Q: The target is an RNA-binding S4 domain-containing protein from Alphaproteobacteria.

Target sequence: MVADGREAQRLDAWLWCARLRKTRADCAKLVEAGVVRINRLPTDKPHARVRPGDVLTIAQGRGETGRIAVWRVVALAERRGPAAEAQALYEDLSGTG

Starting nanobody, numbered sequentially like the target: QVQLVESGGGLVQTGGSLRLSCAASGRLSDLNTVGWFRQAPGKEREFVSSILIPNGFTFYANSVKGRFTISRDNAKNTVYLQMNSLKAEDTAVYYCAATRSYRLGYSSESSYKYWGQGTQVTVSS

Computed backbone of the complex, before any changes:
Amino acid sequence: MVADGREAQRLDAWLWCARLRKTRADCAKLVEAGVVRINRLPTDKPHARVRPGDVLTIAQGRGETGRIAVWRVVALAERRGPAAEAQALYEDLSGTG
Amino acid sequence: QVQLVESGGGLVQTGGSLRLSCAASGRLSDLNTVGWFRQAPGKEREFVSSILIPNGFTFYANSVKGRFTISRDNAKNTVYLQMNSLKAEDTAVYYCAATRSYRLGYSSESSYKYWGQGTQVTVSS
């Protein structure tokens, strides 16, 4: 039984709706490459479940020059909409307090 | 279980301003989205603006962009709609609506569970 009663969404689908990459397949490839953590836990499963309040750590780029996005999930997506709608899905924690 | 009470409506001349308030009975932080809709006589209720409470992100109908500003005050459990440069076409009953749902449906009437009773805004020439 899931302890959290909040709705869940596939990680690859949510990332695609958040416009991390142009296609859902590219989002799935990033997940499979192990660059995403959900609540500090690594995953390589594109179908991993994300829920509101989860914190995603997304390593972008390689080595010392890579960037790390830290996003709190604020909403789940019904569709991949325009950029403003995508930005509303999360709170960006990576550069500020 | 969440009650919403609108205030600040009234009669105003074209070009004028009004600020609507929507007071929530509980904590605003327990809601995900608060929005404003309006219904003119004989017309369907339409989306005006909404704000996501956790991150403050805002949305506007094209007809009000640049003239209306939605904002929130979490300490007062209140959402505001500042309406500037009012036009006759803005005459309507304005409704505050809210949802706890995490599904993003910021402009869809059916996404909102809680509704206020409405406040009349009348813009005269």

A: All structures and binding outcomes here are computed predictions, not experimental measurements.

Q: The binder's F59, in CDR2, rests against E85 and A88 on a target helix. What does F59->V do?

A: Predicted affinity falls sharply. The mutant cannot be placed reliably on the target, so its contacts are unknown. Valine may be too short to reach the helix.

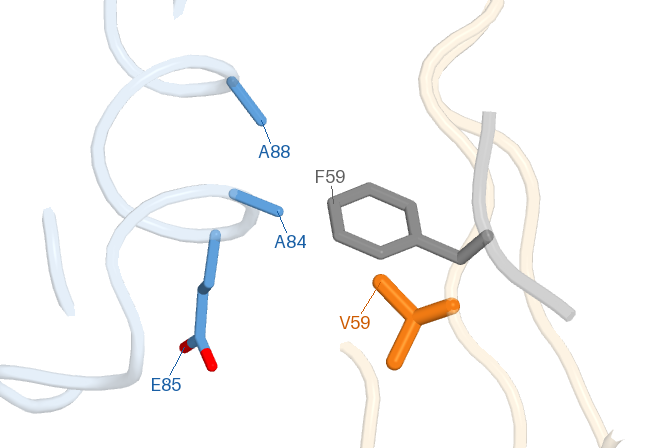
F59->V near target A84, E85 and A88, with the old side chain gray, the new one orange and target residues blue. Each close-up shows one of several predicted models, with close polar atoms joined by dashes; some don't hold up in repeat predictions, and the text doesn't count them.

Q: And F59->M, at the same spot over E85 and A88?

A: This mutant is also expected to be a much weaker binder, with no dependable pose. Methionine is longer than valine but flexible, so the helix may favor a flat ring.

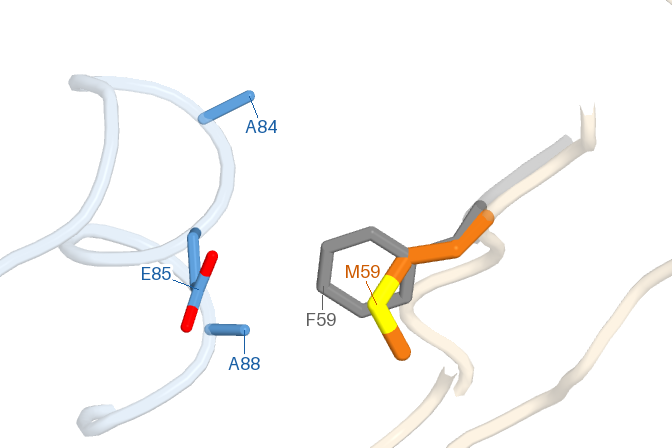
F59->M near target A84, E85 and A88.

Q: The binder's F57 covers target A84, Q87 and A88. Its Y102, in CDR3, touches target P52 and hydrogen-bonds to L76, backbone to backbone. What about F57->I with Y102->E?

A: The pair is expected to reduce affinity. The binding position is uncertain, and neither mutation can be singled out.

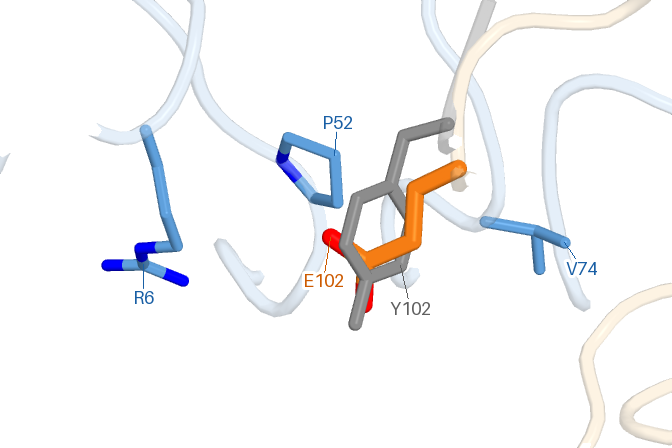
Y102->E near target R6, P52 and V74.

Q: What if those residues, on the helix and beside P52, change by F57->M and Y102->F?

A: The mutant is far less likely to bind, by the model, and again has no trustworthy pose. Losing the ring at 57 or the hydroxyl at 102 could be responsible.

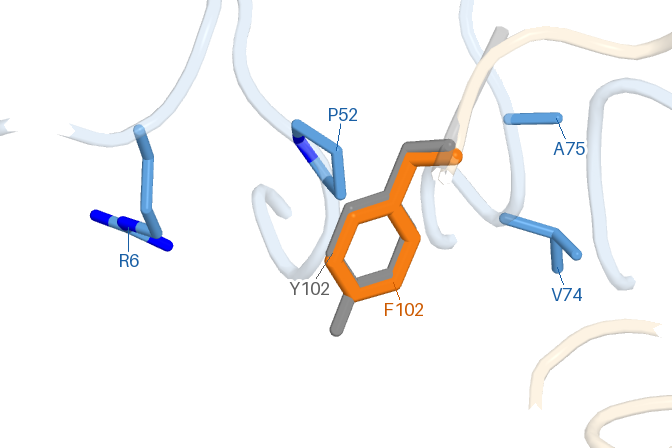
Y102->F near target R6, P52, V74 and A75.

Q: In CDR1, the binder's N32 only grazes V74 and A75 in a target loop. How does N32->H fare?

A: Predicted affinity rises, making this the best design so far. H32 hydrogen-bonds to the backbone of V74, although the binder's R103 loses contact with target L76. The histidine ring probably holds a polar nitrogen where asparagine cannot.

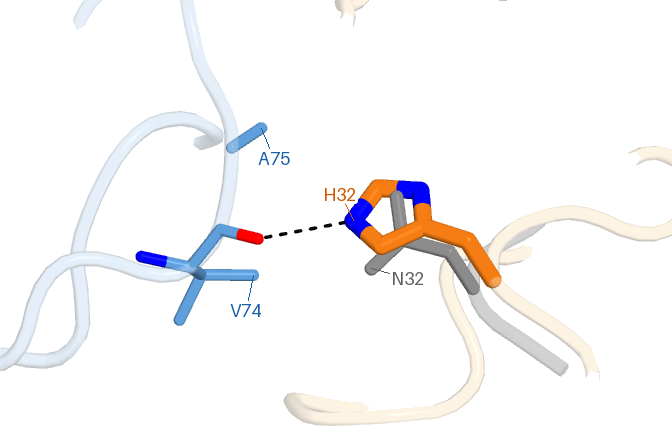
N32->H near target V74 and A75.

Q: The binder's Y102 meets P52 and the L76 backbone, while its G105 has no steady contact. What comes of Y102->V with G105->R?

A: Together they are expected to enhance affinity, and both are kept. V102 retains the old contacts and also nestles against target E7 and L76, while R105 reaches target E78. Elsewhere, H32 gains contact with A75 and R103 regains L76. Compact valine may fit this loop surface better, and arginine suits an acidic neighbor, but their shares cannot be separated.

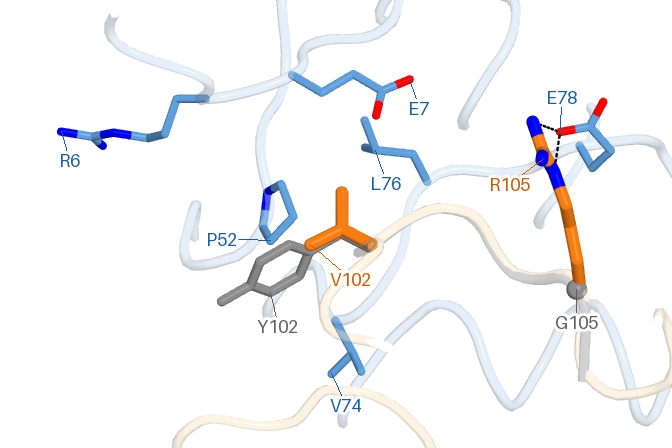
Y102->V and G105->R near target R6, E7, P52, V74, L76 and E78.

Q: The binder's R103 forms a salt bridge with target E7, touches L76 and hydrogen-bonds to the A77 backbone. Its K113 makes no lasting contact. What about R103->W with K113->D?

A: Predicted affinity is higher, so both join the best design so far. W103 hydrogen-bonds to E7 and spreads across target Q9, L76, A77 and E78. The binder's Y106 gains a hydrogen bond to E85, while R105 slips from E78. Tryptophan's broad ring may outweigh the lost salt bridge. D113 stays clear of the target, though its charge could contribute.

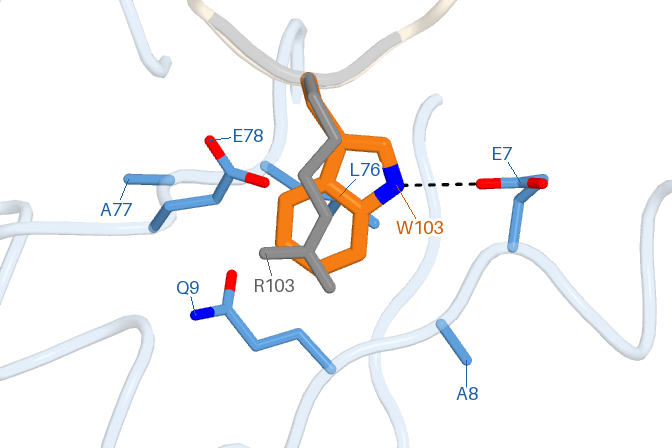
R103->W near target E7, A8, Q9, L76, A77 and E78.

Q: The binder's L104 pairs its backbone with target L76 and sits against E85 and L89. What does L104->Y do?

A: It is expected to reduce affinity greatly. Y104 keeps those contacts and adds A88, but CDR2 suffers: N55 loses its hydrogen bond to target Y90, F57 leaves A84 and F59 leaves E85. The larger ring probably pushes the helix and CDR2 apart.

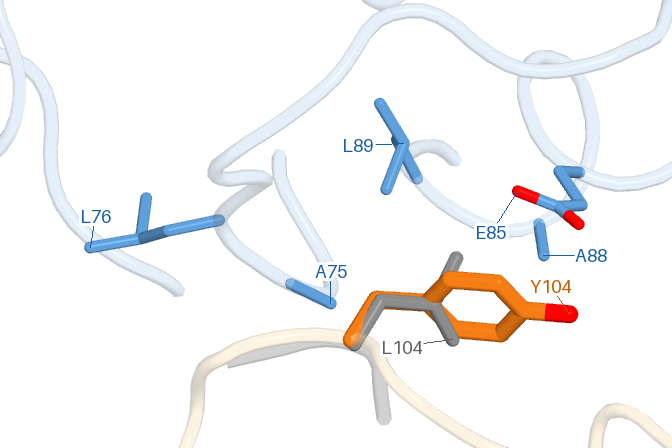
L104->Y near target A75, L76, E85, A88 and L89.

Q: The binder's V102 touches E7, P52 and L76, and its W103 spans E7, Q9 and L76 through E78. What if V102->Y and W103->R restore the starting residues?

A: That mutant is expected to be a weaker binder. R103 forms salt bridges with E7 and E78, and R105 touches E78 again, but the Q9 contact goes. Y102 leans on target R6 and P52, giving up the close fit with E7 and L76. Shape may matter more here than charge pairing.

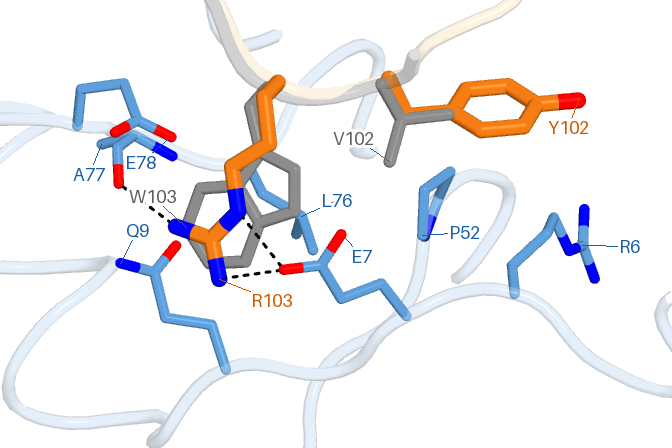
V102->Y and W103->R near target R6, E7, Q9, P52, L76, A77 and E78.

Q: Back at the helix, F57 covers A84, Q87 and A88, and F59 covers E85 and A88. How do F57->Y and F59->M fare together?

A: Predicted affinity falls. Y57 keeps its contacts and adds a hydrogen bond to the A84 backbone, but M59 loses E85 and only brushes A88. Given its earlier result alone, methionine is the likelier cause.

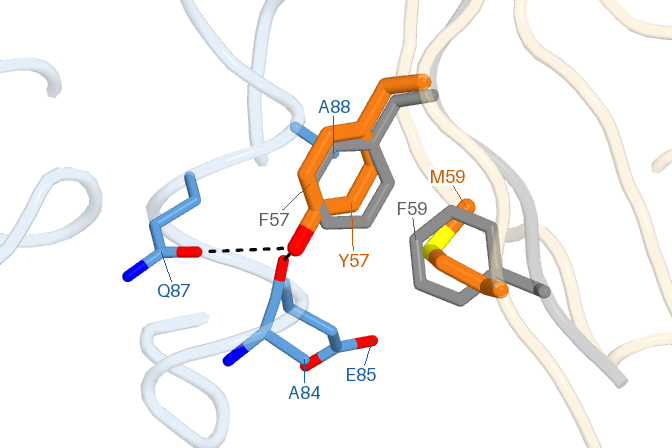
F57->Y and F59->M near target A84, E85, Q87 and A88.

Q: The binder's V102 and W103 both contact target E7 and L76. What about V102->S with W103->L?

A: By the model, this mutant is less likely to bind. S102 hydrogen-bonds to E7 and keeps P52 and the L76 backbone bond, but no longer fits snugly against L76. L103 covers L76 through E78 yet misses E7 and Q9. The new polar bonds apparently fail to make up for the smaller covered surface.

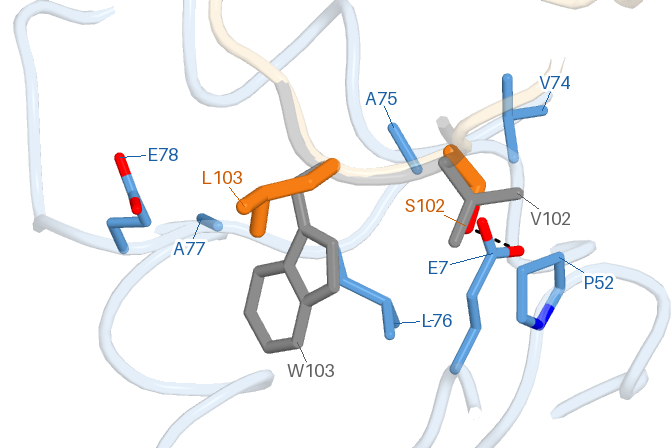
V102->S and W103->L near target E7, P52, V74, A75, L76, A77 and E78.

Q: The binder's N55 touches target V74 and hydrogen-bonds to the backbones of A88 and Y90, while F57 lies on the helix. What follows from N55->F with F57->W?

A: Predicted affinity is much lower. F55 cannot make those hydrogen bonds and touches E91 on a target strand instead, while W57 keeps only A88. The binder's L52 also loses A88, and F59 loses E85. Lost bonds and added bulk may both unseat CDR2.

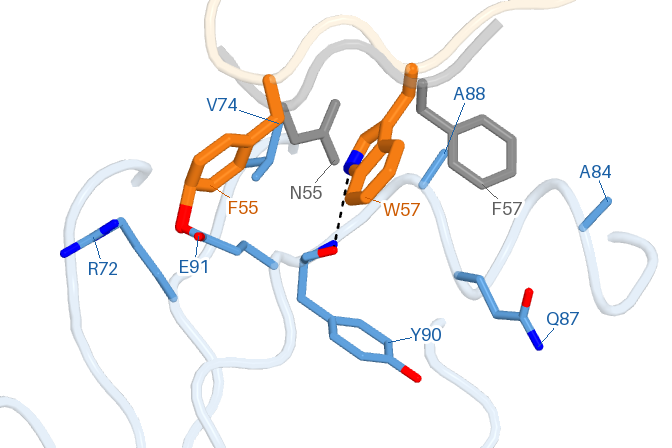
N55->F and F57->W near target R72, V74, A84, Q87, A88, Y90 and E91.

Q: The binder's H32 bonds to the V74 backbone and touches A75, and V102 meets E7, P52 and L76. What do H32->L and V102->Y do?

A: They are expected to reduce affinity. L32 touches V74 and A75 but cannot supply the hydrogen bond. Y102 keeps only P52 and the L76 backbone bond, though R105 regains E78. Either mutation could account for the drop.

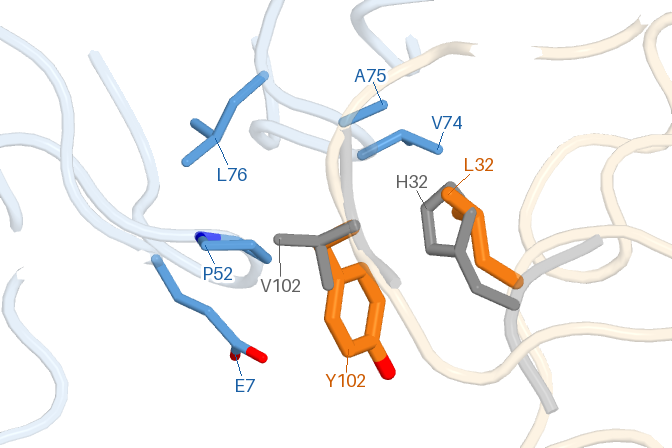
H32->L and V102->Y near target E7, P52, V74, A75 and L76.

Q: What about L104->V, where the binder's leucine meets E85, L89 and the L76 backbone?

A: Predicted affinity falls steeply. V104 keeps the same partners, while V102 loses E7 and Y106 loses its hydrogen bond to E85. These shifts hardly explain so large a drop. Since tyrosine also fares poorly, the site may need leucine's particular size and shape.

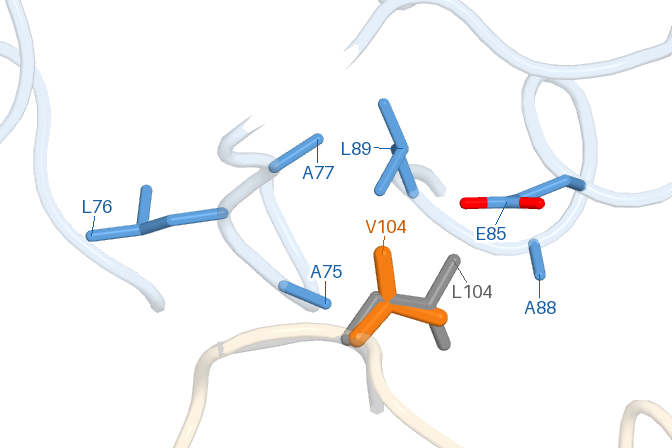
L104->V near target A75, L76, A77, E85, A88 and L89.

Q: How does F57->Y fare alone, over target A84, Q87 and A88?

A: Predicted affinity is essentially unchanged, and F57 stays. Y57 keeps the contacts and hydrogen-bonds to Q87 and the A84 backbone, perhaps merely replacing bonds to water. This supports methionine as the cause of the drop in the F57->Y, F59->M mutant.

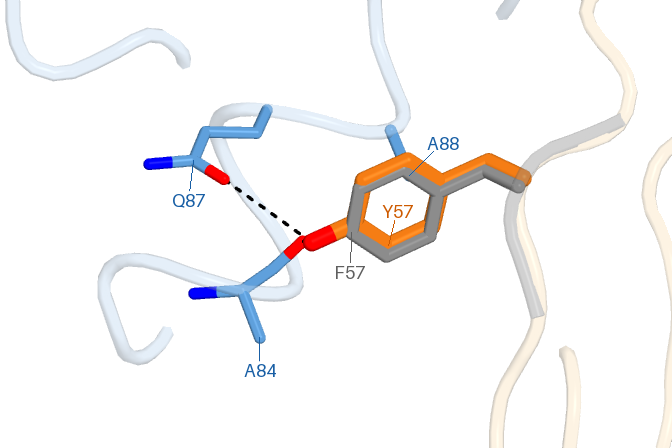
F57->Y near target A84, Q87 and A88.

Q: And H32->N, where the binder's histidine bonds to the V74 backbone and touches A75?

A: This mutant is expected to be a weaker binder. N32 merely skims V74 and A75, again suggesting that histidine's hydrogen bond matters.

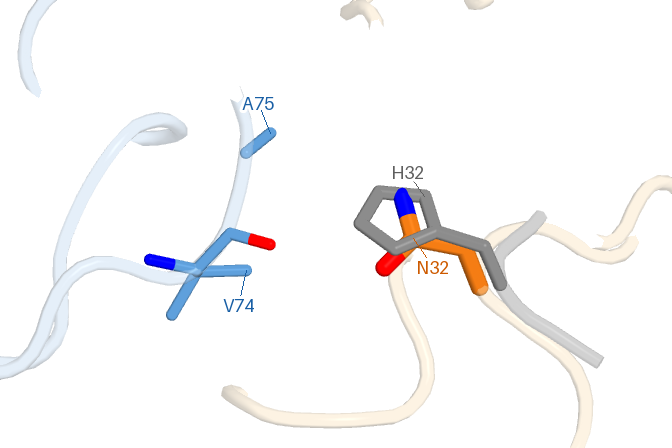
H32->N near target V74 and A75.

Q: Which design is best overall?

A: The one carrying N32->H, Y102->V, R103->W, G105->R and K113->D. Its predicted affinity is far higher than the starting nanobody's, and its interface is modelled with confidence.

Final sequence: QVQLVESGGGLVQTGGSLRLSCAASGRLSDLHTVGWFRQAPGKEREFVSSILIPNGFTFYANSVKGRFTISRDNAKNTVYLQMNSLKAEDTAVYYCAATRSVWLRYSSESSYDYWGQGTQVTVSS

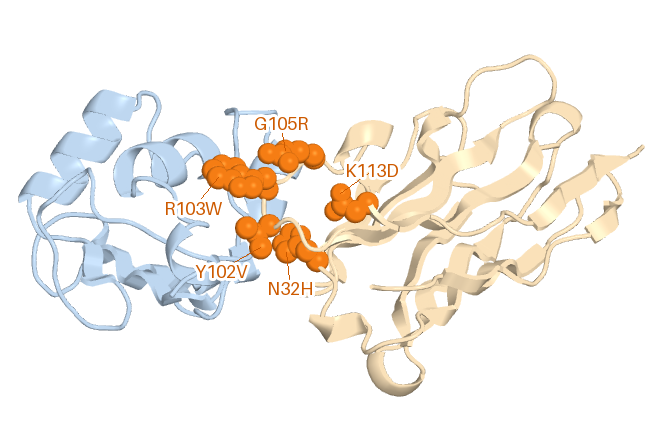
The final complex, with the target pale blue, the binder pale orange and side chains that differ from the start as orange spheres.

Q: What does this target want from a binder?

A: Along the target's V74 to E78 loop, the predictions favor histidine at binder position 32, bonding to the V74 backbone, and backbone pairing of 102 and 104 with L76. They favor compact valine at 102, broad tryptophan at 103 and leucine at 104. R105 forms a salt bridge with E78 in the final model, but that contact comes and goes, and neither R105 nor D113 is tested alone.

Around the target helix, they favor asparagine at binder position 55 for backbone hydrogen bonds, phenylalanine or tyrosine at 57, and phenylalanine at 59. The binder's L52, P54 and Y106 add untested contacts with A88, V74 and E85, respectively.

The predictions argue against valine or methionine at 59, resizing 104, and adding bulk at 55 and 57 together. Extra hydrogen bonds or salt bridges do not reliably raise predicted affinity, especially when they cost a close fit.